The target is DNA primase from Hyphomicrobiales.

Target sequence: MKRRRINFERVASAALAAAPSIVSRWLPDGRREGVEWVARNPKRGDRRHGSLKINLSTGKWADFATGDGGRDLVALAAFLFDLKQPEAAEKVAGMLGVMAYDD

Starting nanobody, numbered sequentially along the chain: EVQLVESGGGLVQPGRSLTLSCAASGFTLGLSWMGWYRQAPGKQRELVAAILTRLIAYADSVKGRFTISRDNAKNSIYLQMNSLRPEDTALYYCARRDVFSLSLEYDVWGQGTQVTVSS

Computed backbone of the complex, before any changes:
């Protein structure tokens, strides 16, 4: 019997489809600037500078002050909430009502 | 079961301080927006302070006087209330909202602790 596998691509794709709703809930002091959500990095305590940017069309994100970054909103959840990637995928899938597992 | 229990309310004179506590059980604080709300007689329930990770929000009427904090080891949040005024008199509630919910509604509420500031 094989262990269940998380379909990270399905979860990340579903999250991208809802990206503006998701990022505004996770980073409510941010603003939309064109295709990006720009916010303070809550793990740094930075008060004056929006160094964390999330591309709402691709789901890629980076903090240009620290070099932290990721390829999708599942990775963003893992970063923001100190979760391992599988746990972040499960939480995001539950948020969106999608199946995290292939089996 | 998920539960929130407030404590620390009481009757105090204007200008004094109180610390409210909210003990949580059945969930991890770090994955929820936690908030203090208050409701005065005849008024709608209003946000006082909220915390998610390091993000903190305050109502304008309490900025500079109230401080929300979190202690993950005790699974509790606190509201330090300084320079209390009669208009701070209200029933104070602790509430939570899961960061992984698209609902904007808080889903767990405590029973409240009364704060009365009387001149």
């Amino acid at each position: 019997m094989k262990r269940r596998r998380i379909n990270f691509e399905r979860v990340a794709s579903a999250a991208l489809a809802a990206a503006p709703s998701i990022v505004s809930r996770w980073l409510p002091d941010g603003r939309r600037e064109g295709v990006e959500w720009v916010a303070r990095n809550p793990k740094r305590g930075d008060r004056r500078h929006g160094s964390l940017k999330i591309n709402l069309s691709t789901g890629k994100w980076a903090d240009f002050a620290t070099g932290d970054g990721g390829r999708d909103l599942v990775a963003l959840a893992a970063f923001l909430f100190d979760l391992k990637q599988p746990e972040a995928a499960e939480k995001v899938a539950g948020m969106l009502g999608v199946m995290a597992y292939d089996d | 079961e998920v539960q929130l229990v407030e404590s620390g309310g009481g009757l105090v004179q204007p200008g004094r301080s109180l610390t409210l506590s909210c003990a949580a059980s059945g969930f991890t604080l770090g994955l929820s927006w936690m908030g203090w709300y208050r409701q005065a007689p005849g008024k709608q329930r209003e946000l006082v302070a909220a915390i998610l990770t390091r993000l903190i929000a305050y109502a304008d009427s309490v900025k500079g006087r109230f401080t929300i904090s979190r202690d993950n080891a005790k699974n509790s949040i606190y509201l330090q209330m300084n320079s209390l005024r009669p208009e701070d008199t209200a029933l104070y509630y602790c509430a939570r909202r899961d960061v992984f919910s698209l609902s904007l509604e808080y889903d767990v509420w405590g029973q409240g602790t009364q704060v009365t500031v009387s001149s």

All structures and binding effects described here come from computation, not measurement.

## Mutant 1: position 55

Changing the binder's leucine 55 to serine, in CDR2, leaves predicted affinity about the same. Leu55 rests against target Pro42. Serine keeps that contact and adds a backbone hydrogen bond, while binder Trp33 reaches target Phe81 and binder Arg54 forms a salt bridge with target Asp82. These additions bring no net gain, so the starting design remains the baseline, the best design so far.

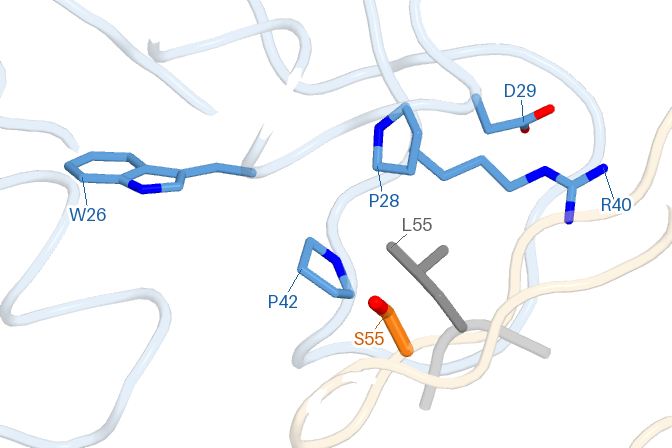
Leucine 55 to serine near target Trp26, Pro28, Asp29 and Pro42, with the old side chain gray, the new one orange and target residues blue. Here and below, any dashes link polar atoms that lie close in one sampled model; some don't hold up in repeat predictions, and the text doesn't count them.

## Mutant 2: positions 53 and 97

Threonine 53 to leucine in CDR2, together with arginine 97 to glutamine in CDR3, gives a better predicted binder. Thr53 has no stable partner, whereas leucine meets the nonpolar side chains of target Pro42 and Phe81. Arg97 holds a positive charge near target Arg25; neutral glutamine instead lies against that arginine and hydrogen-bonds to it. Binder Leu31 also gains contact with target Phe81. Added packing and relief of repulsion are both plausible causes, and this mutant cannot separate them. Both mutations enter the baseline.

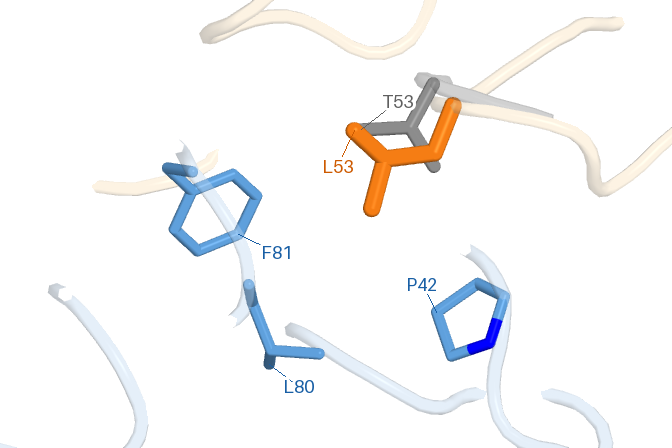
Threonine 53 to leucine beside target Pro42, Leu80 and Phe81.

## Mutant 3: position 55

On the new baseline, leucine 55 to serine is again computed to be neutral. Leucine contacts target Asp29 and Pro42, while serine only grazes Asp29. New contacts elsewhere may compensate, including a hydrogen bond from binder Trp33 to the backbone of target Arg25. The baseline is unchanged.

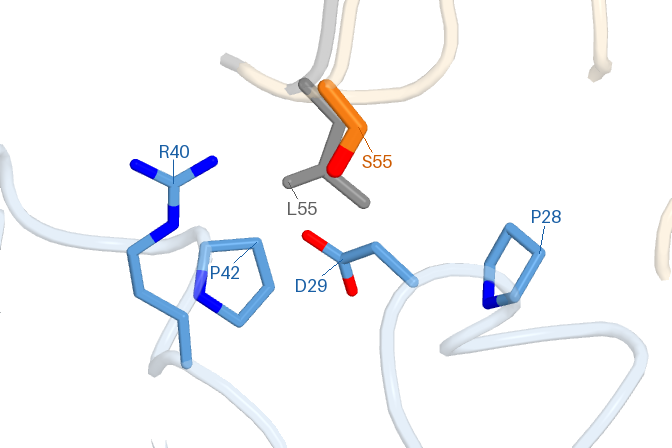
Leucine 55 to serine near target Pro28, Asp29, Arg40 and Pro42.

## Mutant 4: position 52

Leucine 52 to arginine, in CDR2, is disfavored by the calculation. Leucine lightly touches target Trp26 and Phe81. Arginine hydrogen-bonds to the Trp26 backbone, but binder Leu53 loses target Phe81, and binder Gln97 loses its hydrogen bond to target Arg25. The long, charged side chain seems to disturb more than it adds, and Leu52 stays.

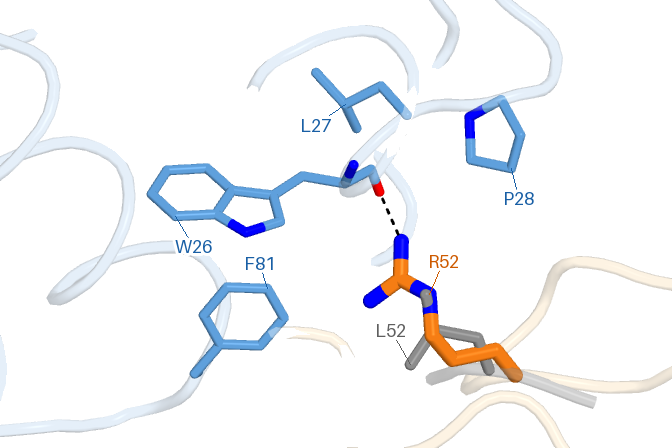
Leucine 52 to arginine beside target Trp26, Leu27, Pro28 and Phe81.

## Mutant 5: position 100

With phenylalanine 100 to valine, in CDR3, predicted affinity decreases sharply. The phenyl ring occupies a largely hydrophobic pocket made of target Trp26, Ala77, Phe81, Leu83, Lys91 and Met95. Valine is probably too small to fill it, although the mutant cannot be placed reliably enough to read its contacts. The baseline keeps Phe100.

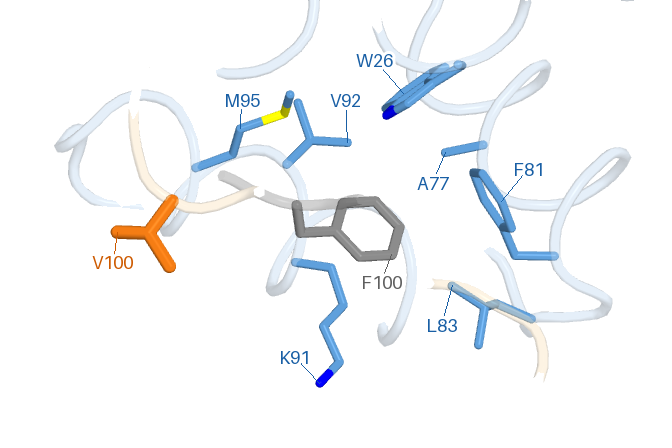
Phenylalanine 100 to valine, overlaid on the earlier design's pose, among target Trp26, Phe81, Leu83 and Met95.

## Mutant 6: positions 54 and 100

Arginine 54 to glutamine in CDR2, combined with phenylalanine 100 to isoleucine, underperforms badly in silico. In the baseline, Arg54 shares a backbone hydrogen bond with target Pro42 and leans on target Lys43. The mutant's binding geometry is uncertain. Given the valine result, loss of the ring is a likely cause, but the two mutations are not separated here. Neither is kept.

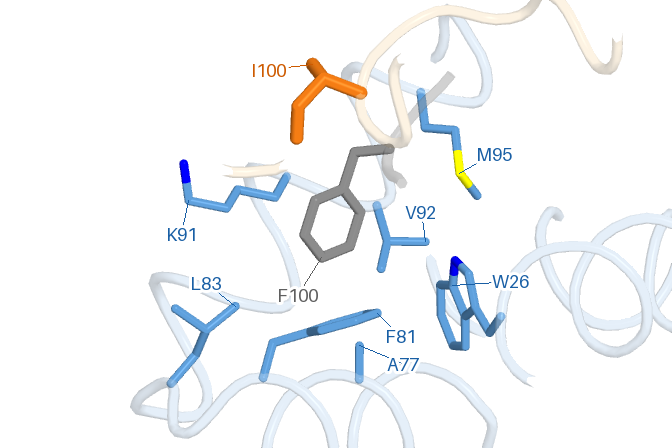
Phenylalanine 100 to isoleucine among target Trp26, Phe81, Leu83 and Met95.

## Mutant 7: positions 52 and 53

Pairing leucine 52 to tryptophan with leucine 53 to phenylalanine makes little difference to predicted affinity. Position 52 trades light contact with target Trp26 and Phe81 for packing against Pro28. Position 53 retains target Pro42 and Phe81 and adds Leu80. Together the larger rings offer no advantage, so both leucines remain.

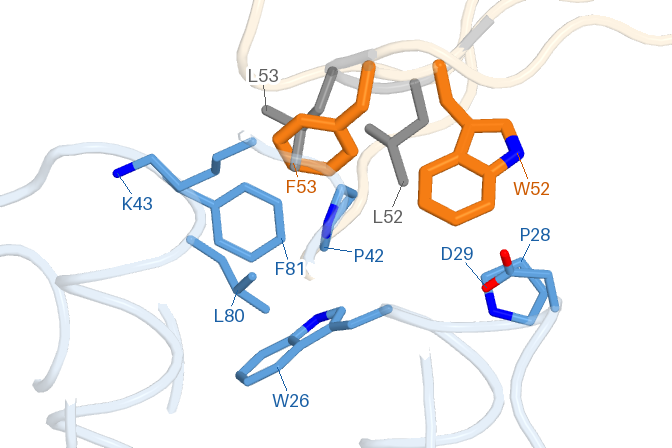
Leucine 52 to tryptophan and leucine 53 to phenylalanine near target Pro28, Pro42, Leu80 and Phe81.

## Mutant 8: position 106

The calculation is indifferent to tyrosine 106 to valine, in CDR3. Neither side chain makes lasting contact with the target. Binder Gln97 loses its contacts with target Arg25 at no evident cost, suggesting that they contribute little. The baseline stands.

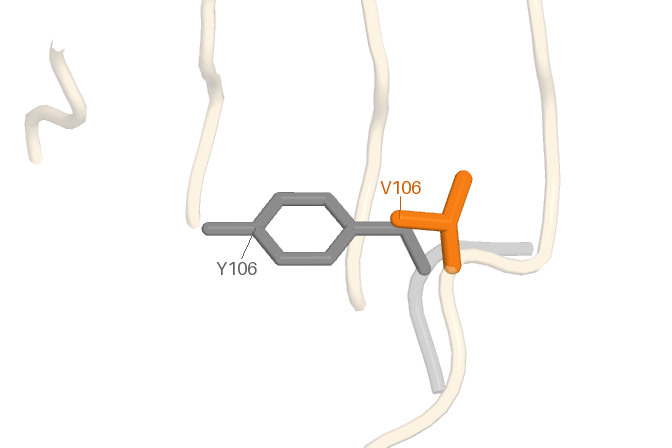
Tyrosine 106 to valine, with no target residue near enough to draw.

## Mutant 9: position 33

Tryptophan 33 to arginine, in CDR1, is computed to be favorable. Tryptophan sits against target Pro28, whereas arginine finds no steady partner, and the hydrogen bond from binder Gln97 to target Arg25 disappears. The contacts do not explain the gain. Arg33 joins the baseline.

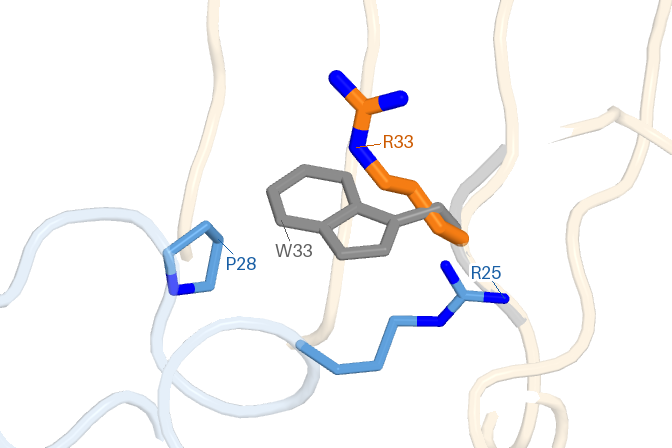
Tryptophan 33 to arginine near target Arg25 and Pro28.

## Mutant 10: position 101

Serine 101 to phenylalanine, in CDR3, yields a poorer predicted binder. Both residues hydrogen-bond to target Arg25 through their backbone. The ring gains no contact, so it may simply add exposed hydrophobic bulk. Ser101 is retained.

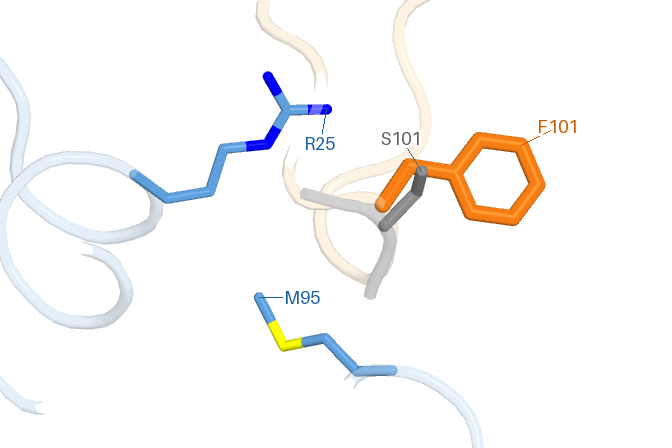
Serine 101 to phenylalanine near target Arg25 and Met95.

## Mutant 11: position 100

Phenylalanine 100 to tyrosine is strongly disfavored by the calculation, and no dependable bound arrangement emerges. Tyrosine adds only a hydroxyl, but the pocket around target Trp26, Phe81 and Met95 may offer it neither room nor a hydrogen-bond partner. Alongside valine and isoleucine, this suggests that both shape and nonpolar character matter. Phe100 stays.

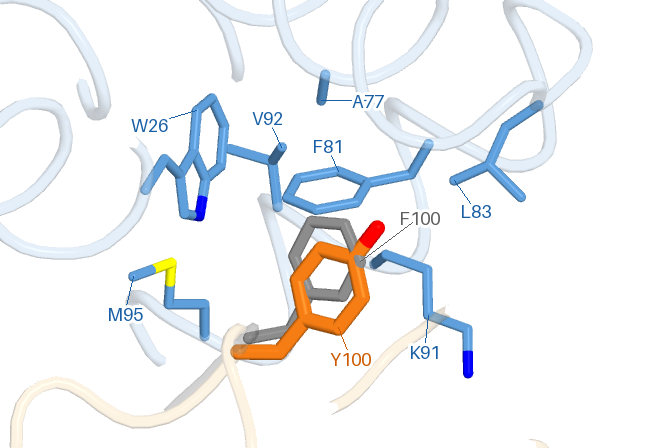
Phenylalanine 100 to tyrosine among target Trp26, Ala77, Phe81 and Met95.

## Mutant 12: position 102

Leucine 102 to phenylalanine, in CDR3, roughly matches the baseline in silico. Leucine touches target Met95, and the ring extends that contact to Ser21, Ile22 and Leu96. Meanwhile, binder Phe100 loses target Ala77 and Leu83, so the gain may be offset in the neighboring pocket. The mutation is not carried forward.

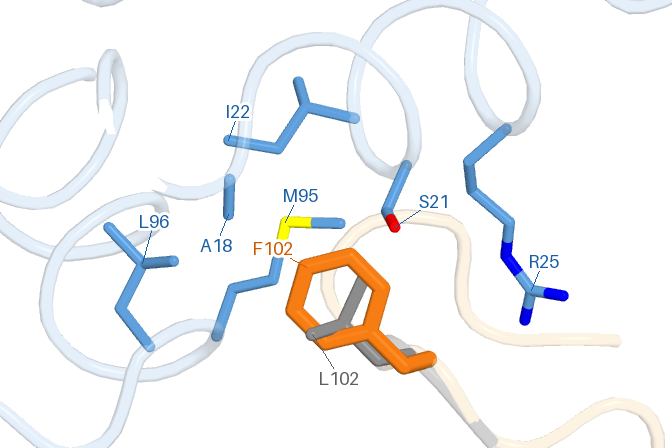
Leucine 102 to phenylalanine beside target Ser21, Ile22, Met95 and Leu96.

## Mutant 13: position 101

Predicted affinity decreases with serine 101 to tyrosine. The backbone hydrogen bond to target Arg25 persists, the ring finds no partner, and binder Arg54 loses its hydrogen bond to the backbone of target Lys43. Both aromatic substitutions suggest that bulk is unhelpful here, and serine remains.

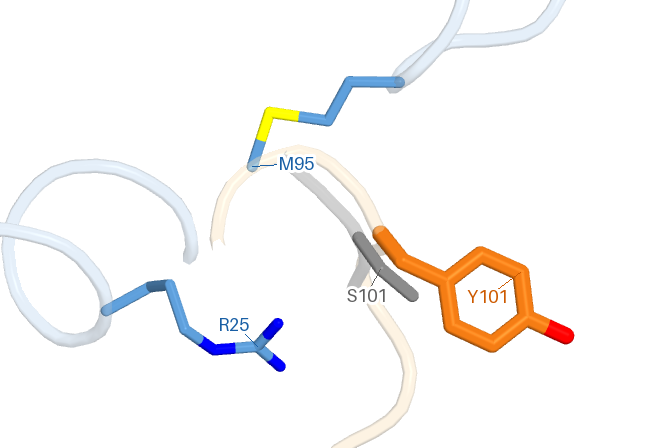
Serine 101 to tyrosine near target Arg25 and Met95.

## Mutant 14: position 55

Leucine 55 to serine, now with Arg33 in the binder, outperforms the baseline in silico. Leucine's packing against target Pro42 gives way to glancing contact with Asp29 and Pro42. Elsewhere, binder Leu52 gains target Pro28, and the backbone of binder Leu102 hydrogen-bonds to target Arg25. The benefit may therefore be indirect, with the smaller residue letting the loops settle. A mutation that is neutral in two backgrounds can still help in another, and Ser55 enters the baseline.

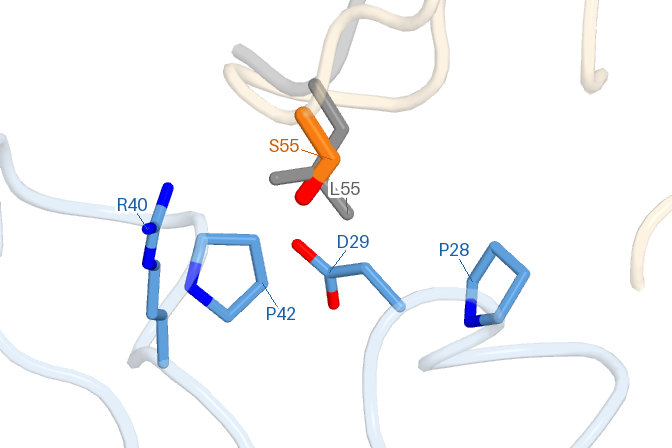
Leucine 55 to serine beside target Pro28, Asp29, Arg40 and Pro42.

## Mutant 15: position 52

Leucine 52 to tryptophan, on its own, gives a far poorer predicted binder. Leucine fits against target Trp26 and Pro28. Tryptophan hydrogen-bonds to the Trp26 backbone and contacts target Pro28 and Phe81, but binder Leu53 loses target Leu80 and Phe81, and binder Arg54 loses its packing against target Pro42. As with arginine, a larger residue appears to displace its neighbors. The neutral result in mutant 7 suggests that this cost depends on the surrounding sequence. Leu52 is kept.

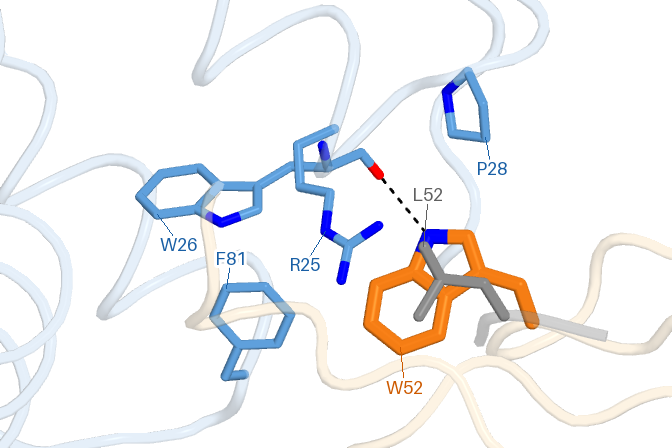
Leucine 52 to tryptophan near target Arg25, Trp26, Pro28 and Phe81.

## Mutant 16: position 55

With serine 55 to glutamine, predicted affinity increases. Serine only brushes target Asp29 and Pro42. Glutamine lies along target Leu27, Pro28, Asp29 and Pro42 and hydrogen-bonds to the backbone of Trp26. It plausibly combines the reach that serine lacks with a polar tip that leucine lacks. Gln55 becomes part of the baseline.

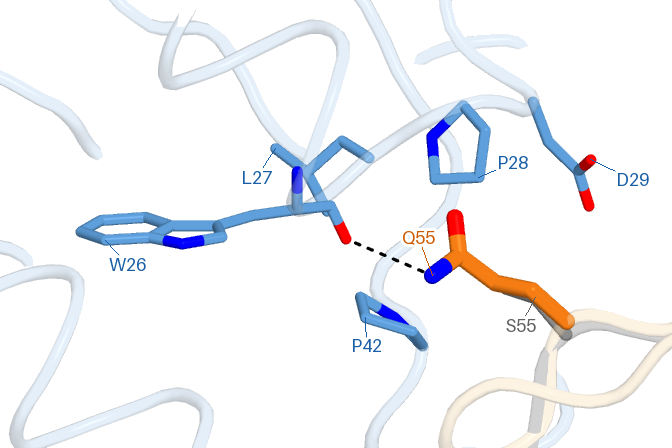
Serine 55 to glutamine beside target Trp26, Leu27, Pro28, Asp29 and Pro42.

## Mutant 17: position 53

Leucine 53 to phenylalanine, on its own, is computed to be highly unfavorable. Either side chain contacts target Pro42, Leu80 and Phe81, but with the ring present, binder Arg54 no longer lies against target Pro42, Lys43 and Arg44. The extra bulk, tolerated in mutant 7, may push this version of CDR2 away from the target loop. Leu53 stays.

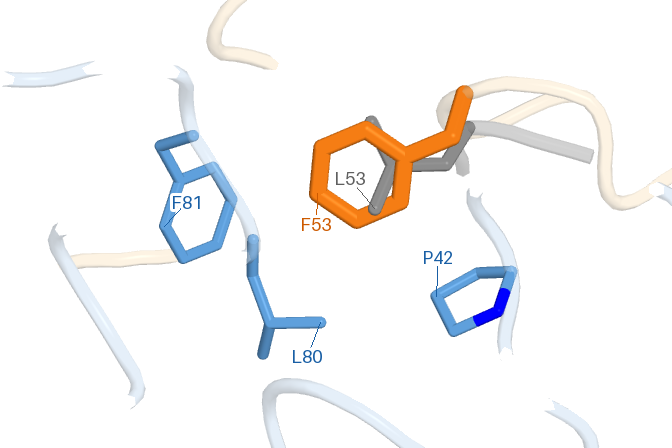
Leucine 53 to phenylalanine beside target Pro42, Leu80 and Phe81.

## The final design and what the predictions favor

The best design is mutant 16, a far better predicted binder than the start, with a confidently modelled interface. It carries tryptophan 33 to arginine, threonine 53 to leucine, leucine 55 to glutamine and arginine 97 to glutamine.

Final sequence: EVQLVESGGGLVQPGRSLTLSCAASGFTLGLSRMGWYRQAPGKQRELVAAILLRQIAYADSVKGRFTISRDNAKNSIYLQMNSLRPEDTALYYCARQDVFSLSLEYDVWGQGTQVTVSS

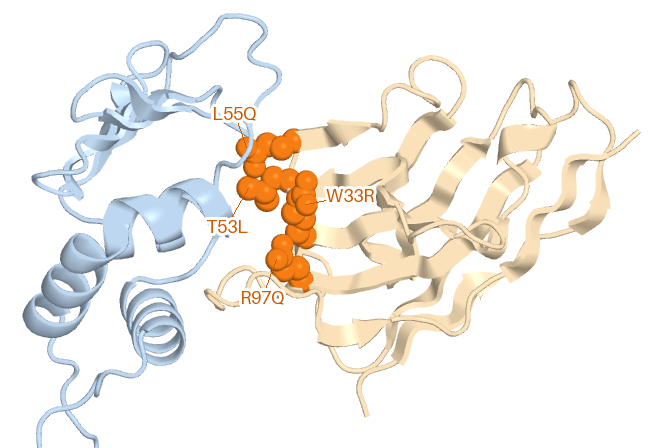
The final complex, with the target pale blue, the binder pale orange and side chains that differ from the start as orange spheres.

In CDR3, the predictions favor phenylalanine at position 100, filling the target's hydrophobic pocket around Trp26, Phe81 and Met95. The backbones of binder residues 98, 99 and 101 to 103 hydrogen-bond to target Arg25 or Trp26. Small serine is preferred at 101, while 102 accepts leucine or phenylalanine. Neutral glutamine at 97 appears to suit target Arg25, although its benefit is seen only together with binder Leu53.

In CDR2, the predictions favor medium-sized hydrophobic side chains: Leu52 against target Trp26 and Pro28, and Leu53 against target Pro42, Leu80 and Phe81. These leave binder Arg54 lying along the target loop from Pro42 to Arg44. Position 55 does best with glutamine, whose amide reaches the target backbone. In CDR1, arginine is favored over tryptophan at 33, for reasons the contacts do not reveal.

The calculations argue against replacing binder Phe100, placing aromatic rings at 101, or enlarging 52 or 53 individually. On this target, a new contact is not expected to help if it dislodges those beside it.